User: One loop of my target carries a glutamate that the light chain of an antibody Fv surrounds. The target is an integrase DNA-binding domain-containing protein from an unclassified Magnetospirillum.

Target: MAKKSAHGEAFLTYFHAKRGVLMSCHEDGVTLYRTPFSNGWKLFARKKADWTIEDWKAAKRRSAEQQPWWAREIRTLPSRATLQRWLEDSMCEATCGADVEHDGYGPGGSPSWLLALHLI

Starting Fv: VH: EVQLQQSGTVLARPGASVKMSCKASGYGSDLGLIHWVKQRPGQGLEWIGTINAEVEFISYNQKFKGKAKLTAVTSASTAYMEVSSLTNEDSAVYYCTRREHREYTRSVYWGQGTSVTVSS VL: DVLMTQTPLSLPVSLGDQASISCRSSQSLVGPKGNNYLEWYLQKPGQSPKLLIYKGSNRASGVPDRFSGSGSGTDFTLKISRVEAEDLGVYYCFQYLRGYTFGGGTKLEIK

Co-folded model of the target and the binder:
Amino acid sequence: MAKKSAHGEAFLTYFHAKRGVLMSCHEDGVTLYRTPFSNGWKLFARKKADWTIEDWKAAKRRSAEQQPWWAREIRTLPSRATLQRWLEDSMCEATCGADVEHDGYGPGGSPSWLLALHLI
Amino acid sequence: EVQLQQSGTVLARPGASVKMSCKASGYGSDLGLIHWVKQRPGQGLEWIGTINAEVEFISYNQKFKGKAKLTAVTSASTAYMEVSSLTNEDSAVYYCTRREHREYTRSVYWGQGTSVTVSS
Amino acid sequence: DVLMTQTPLSLPVSLGDQASISCRSSQSLVGPKGNNYLEWYLQKPGQSPKLLIYKGSNRASGVPDRFSGSGSGTDFTLKISRVEAEDLGVYYCFQYLRGYTFGGGTKLEIK
């Protein structure tokens, strides 16, 4: 397991909607990820040697800006316990906080957390 | 369109194990959430479990806990299922399937199936 | 566990007939917003299953309009208004509200 503190401060944290994971991008060129089911942060990728740190950081910021609007404000994930309770119920929350069915969408079109995290 | 290509027919002895694969390819070919389904000859369909390795999520039908083990290699877009302690009851076609839950549409992709025959 | 019971087990028809297949669940499949967590699949001989109907009544892409799904709660029906040779095979209902359960199947075959 990768320790987040071993890579210094993150300059960028964002939710990667296609993968369903929270990303942490660090000044040393490391990208970490986590999910509600991971045990902390794990290595996703390292900057390739032929990139400058500046170009690499700009590319990461573009990746965050390209996420769906509903993903851009996500900084935390539901706990494993919360997700297990939702999976046993007929309702859960959308990423916006509204109560929705498992494959439902909130008032503004944000998906259920189960959809966003690719658990259904 | 996503295509799921499964590994070939397996002839096995009682007590052995078999590991089969399901590879995603085509447009939008990230592995995502993969379900596994069993079908004995002339019988119906039975859900085994589901895996999304990118989010480290696995859920099993209680009947198959300890019998089936789901894994994946996300960089190869390949999911695996291992069925252990084989008996005649494990002779079946095993399918992998991927479901896409969109707001106004539903797509479900199935592999072609892996036939497993357990003979004494 | 949610049990899914299909009737009939075998449904012999003549081409051009209407066919009706029933699926009953041991628990309601309707969610709090009114959606039914039920799908219908067709498995033709030697093929993988294919989705026909989702959320109880919505046809999947490419599915002819002679297929219709109806019902709510615990009782669901799939109707085929005019059976064609390509419709023959085994039909399965499937629930995904609490776990995942297929019905036992209904074989549509020539009389």

What holds them together?

Model: All structures and outcomes here are model predictions, not measurements. Numbering is sequential along each chain, with HC for heavy and LC for light. That glutamate, target E101, meets LC CDR1. Nearby, target D103 forms salt bridges with HC R106 and LC K55, while HC CDR2 reaches target R19, T35 and K42.

User: Would V to P at HC position 55 disrupt binding?

Model: Yes, predicted binding is severely disrupted. This CDR2 valine rests against target G20 and T35, hydrogen-bonding to T35 through its backbone. Proline lacks an amide hydrogen and constrains the loop, which may spoil that fit, but the mutant has no reliable pose.

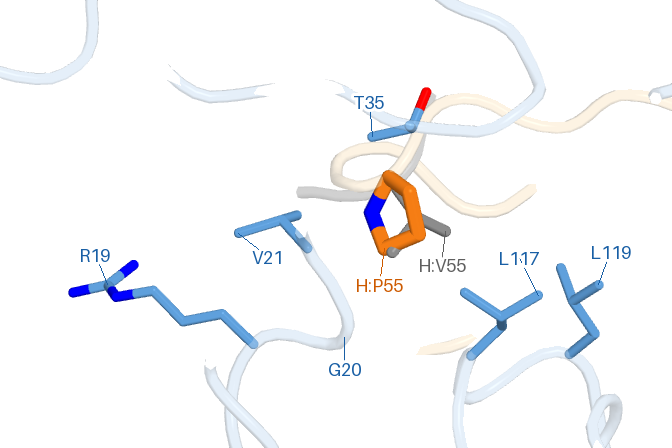
V to P at HC 55 near target G20 and T35, with the old side chain gray, the new orange and target residues blue. Only one of the repeated predictions is pictured each time, with dashes for its possible hydrogen bonds; the discussion ignores those that don't recur across predictions.

User: What happens with N to V at HC 52 plus L to H at LC 97?

Model: Binding likely goes down. HC N52 hydrogen-bonds to the backbone of target H118, which valine's side chain cannot do, and LC L97, in CDR3, touches target S90. The new arrangement is uncertain, and either change could be responsible.

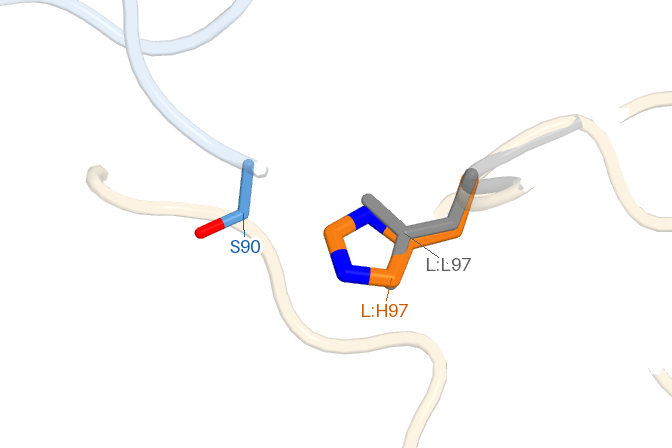
L to H at LC 97 beside target S90, overlaid on the earlier pose.

User: What consequence does V to T at HC 55 have?

Model: Predicted binding becomes much weaker, with no trustworthy pose. Threonine keeps valine's shape but trades a methyl for a hydroxyl. Together with proline, this suggests the spot by target G20 and T35 prefers a nonpolar side chain on an ordinary backbone.

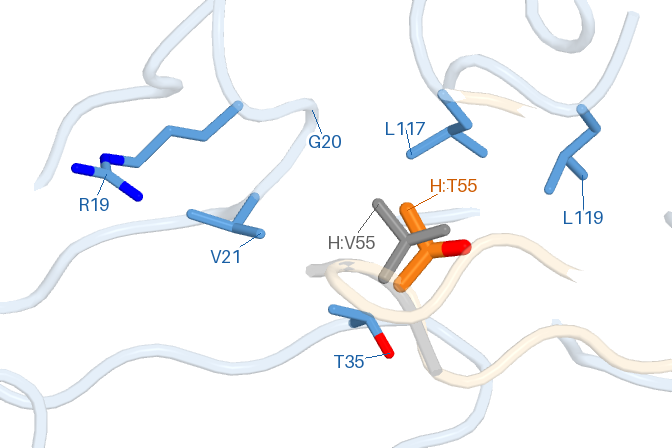
V to T at HC 55 near target G20 and T35.

User: Would L to I at HC 33 with L to Q at LC 97 disrupt binding?

Model: Yes, badly, in the prediction. HC L33, in CDR1, lies against target I120. Isoleucine branches closer to the backbone, while glutamine makes the contact with target S90 polar. Either might hurt, and the mutant's placement is too doubtful to say more.

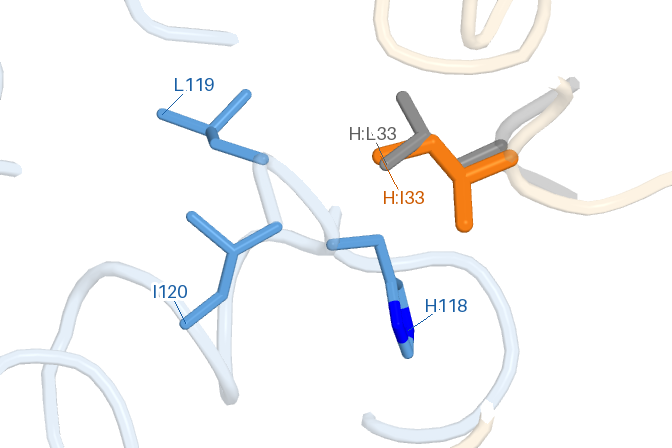
L to I at HC 33 near target L119 and I120.

User: What happens with E to K at HC 56 and E to M at HC 103?

Model: Binding likely falls sharply, and no dependable pose emerges. HC E56 touches target S38 and forms a salt bridge with target K42, so lysine could turn attraction into repulsion. HC E103, in CDR3, leans on target Y105, and its replacement may also contribute.

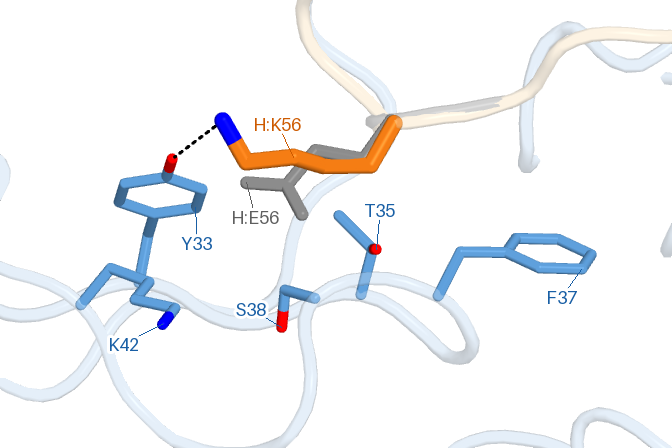
E to K at HC 56 near target S38 and K42.

User: What follows from L to F at HC 33 with Y to F at LC 37?

Model: Computed binding becomes far weaker. HC 33 gains bulk beside target I120. LC 37, in CDR1, loses the hydroxyl that hydrogen-bonds to target D103 and the backbone of H102. Without a credible pose, this mutant cannot separate the two effects.

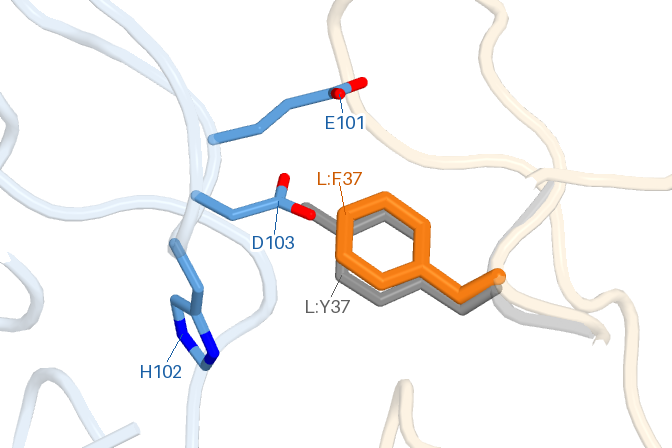
Y to F at LC 37 near target E101, H102 and D103, overlaid on the earlier pose.

User: Would R to G at HC 102 with K to Q at LC 33 disrupt binding?

Model: No, predicted binding improves, making this the best design so far. HC 102 only grazes target Y105, before and after. LC Q33 keeps lysine's contacts with target E101, adds packing against V100 and hydrogen-bonds to the backbones of D99 and E101. HC H101 gains a backbone hydrogen bond to target Y105, though LC K55 loses its salt bridge. Glutamine's amide seems suited to exposed backbone, but the changes share the credit.

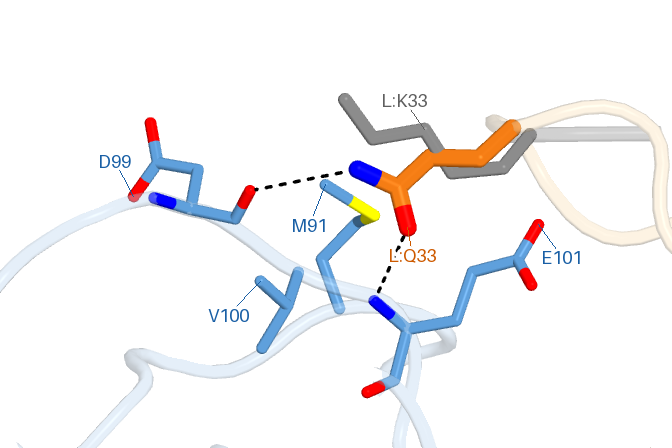
K to Q at LC 33 near target D99, V100 and E101.

User: Keeping those, what happens with Y to F at LC 37 alone?

Model: Binding likely rises substantially, so this becomes the best design so far. The hydrogen bonds to target E101, H102 and D103 disappear, but the ring still touches E101. LC N35 adds a backbone hydrogen bond to target E101, and LC Y96 settles against target D103. Perhaps removing the hydroxyl lets neighbors fit better. It also casts suspicion on HC F33 in the earlier pair, although the background differs.

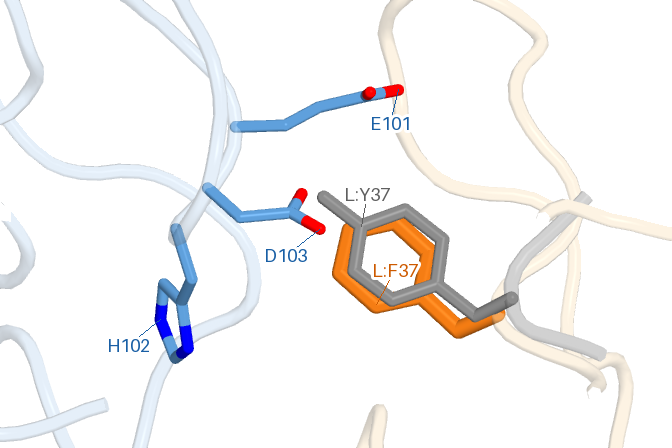
Y to F at LC 37 near target E101, H102 and D103.

User: What consequence do E to D at HC 54 and G to R at LC 31 have?

Model: Predicted binding becomes much weaker than in the best design so far, and the pose is unresolved. HC E54 packs against target R19 in a salt bridge, which the shorter aspartate may struggle to reach. LC G31 just brushes target E101, and arginine might crowd that loop. Neither explanation is isolated.

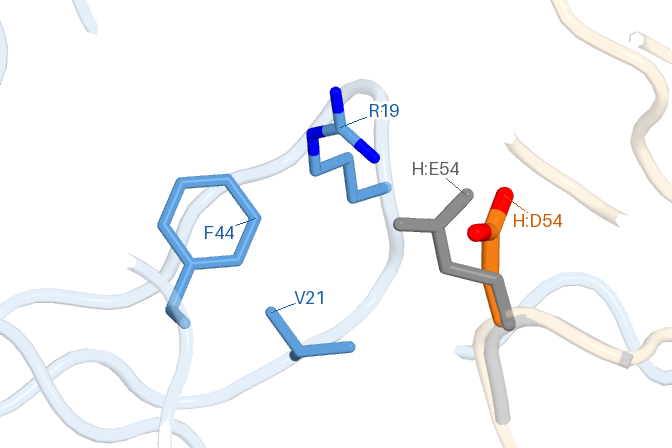
E to D at HC 54 near target R19.

User: Would Q to N at LC 33 disrupt binding?

Model: No, modelled binding looks undisturbed, and glutamine stays. Asparagine loses contact with target V100 and the hydrogen bond to the backbone of E101. Its own backbone still bonds to target E101, which may matter more.

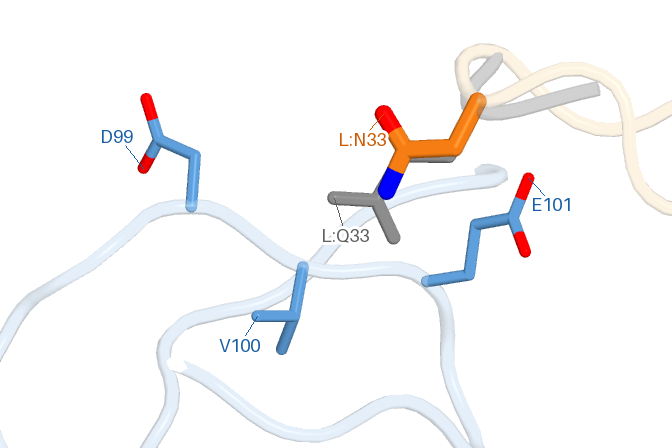
Q to N at LC 33 near target V100 and E101.

User: What happens with E to R at HC 103 and P to I at LC 32?

Model: Binding likely goes up, and both changes enter the best design so far. HC 103 rests on target Y105 either way. At LC 32, proline touches target S90, M91 and E101, whereas isoleucine packs against M91, D99 and V100 and makes a backbone hydrogen bond to E101. HC H101 shifts from target L115 and Y105 toward I120, and LC Q33 reaches the backbone of target Y105. A freed amide and nonpolar packing could explain the gain, though arginine may help too.

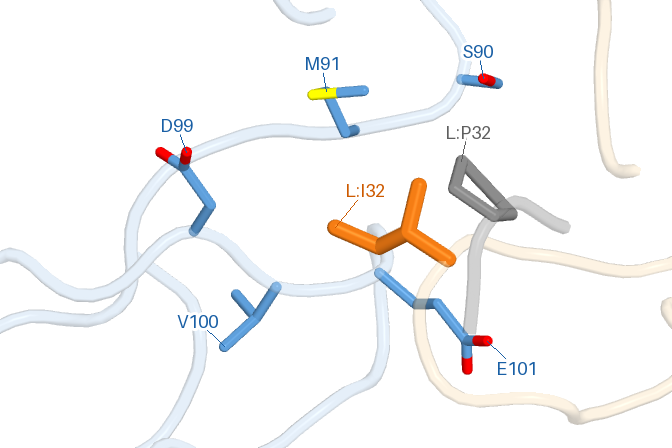
P to I at LC 32 near target M91, D99, V100 and E101.

User: What follows from R back to E at HC 103, with Q to F at LC 33?

Model: Predicted binding is about unchanged, so neither is kept. HC 103 still meets target Y105. LC F33 gives up glutamine's side-chain hydrogen bonds but retains packing against target V100 and E101, along with its backbone bond. Both positions look tolerant, unless the effects cancel or new contacts, such as HC E56 with target Y33, compensate.

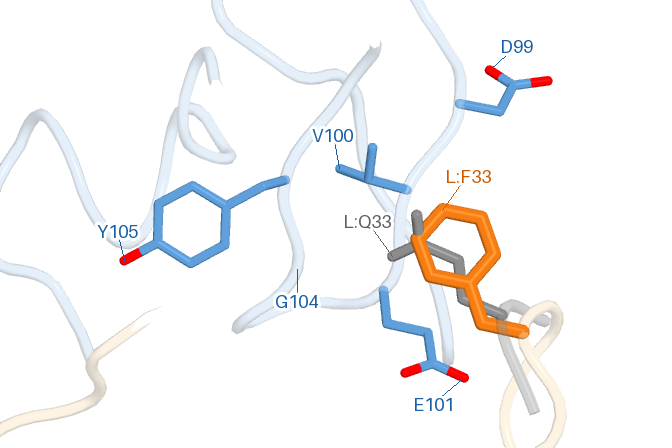
Q to F at LC 33 near target V100, E101 and Y105.

User: Would Q to H at LC 33 disrupt binding?

Model: No, computed binding holds steady, and glutamine again stays. Histidine keeps the same packing and backbone bond while losing the side-chain bonds to target E101 and Y105, which therefore seem dispensable. LC R98 picks up a hydrogen bond to the backbone of target E88.

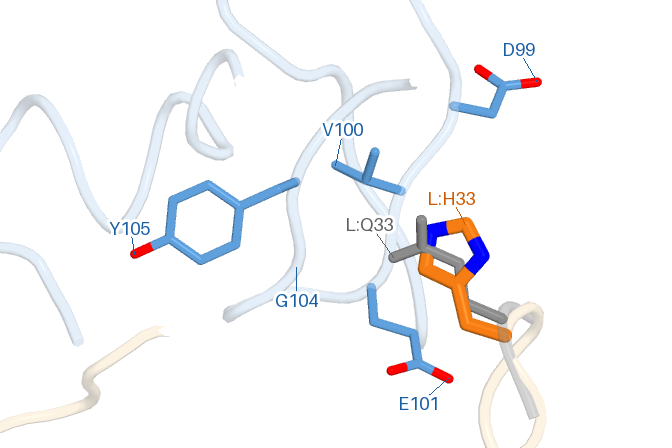
Q to H at LC 33 near target V100, E101 and Y105.

User: What happens with L to D at HC 33 and N to I at HC 52?

Model: Binding likely drops steeply, and the pose shifts. Aspartate scarcely reaches target L119 and I120, a nonpolar patch that leucine covers. Isoleucine touches target L87 instead of bonding to the H118 backbone. HC E54 loses its salt bridge to target R19, and HC V55 its hydrogen bond to target T35. Either change could drive this.

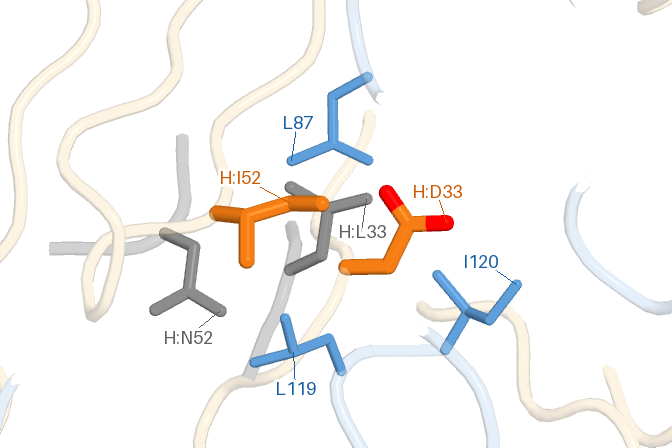
L to D at HC 33 and N to I at HC 52 near target L87, L119 and I120, with the old binder overlaid on the new pose.

User: Which design is best overall?

Model: The one carrying HC G102 and R103 with LC I32, Q33 and F37. Its predicted binding is far better than the start's, and its interface is modelled with confidence.

Final Fv: VH: EVQLQQSGTVLARPGASVKMSCKASGYGSDLGLIHWVKQRPGQGLEWIGTINAEVEFISYNQKFKGKAKLTAVTSASTAYMEVSSLTNEDSAVYYCTRREHGRYTRSVYWGQGTSVTVSS VL: DVLMTQTPLSLPVSLGDQASISCRSSQSLVGIQGNNFLEWYLQKPGQSPKLLIYKGSNRASGVPDRFSGSGSGTDFTLKISRVEAEDLGVYYCFQYLRGYTFGGGTKLEIK

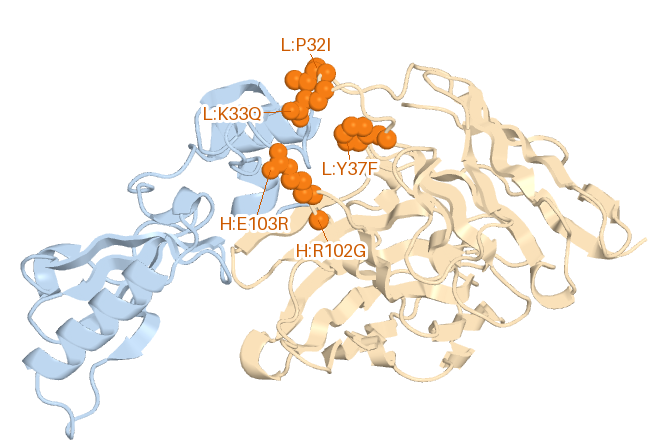
The final complex, with the target pale blue, the binder pale orange and changed side chains as orange spheres.

User: So what does this target want?

Model: The predictions favor backbone hydrogen bonds from LC 32 through 35 to target E101, isoleucine at LC 32 against target M91 and V100, and phenylalanine over tyrosine at LC 37. LC 33 accepts several neutral side chains, and HC 103 appears to take either charge.

They also favor keeping HC V55 by target T35, HC L33 on target L119 and I120, HC N52 at the target H118 backbone, and glutamates at HC 54 and 56 facing target R19 and K42. HC F57 against target F37, L87 and L119 and HC R106 opposite target D103 are present in both starting and final designs, but untested. Avoid proline or threonine at HC 55. Be wary of replacing HC 33, 52, 54 or 56, or LC 31 or 97, though that evidence comes only from paired changes.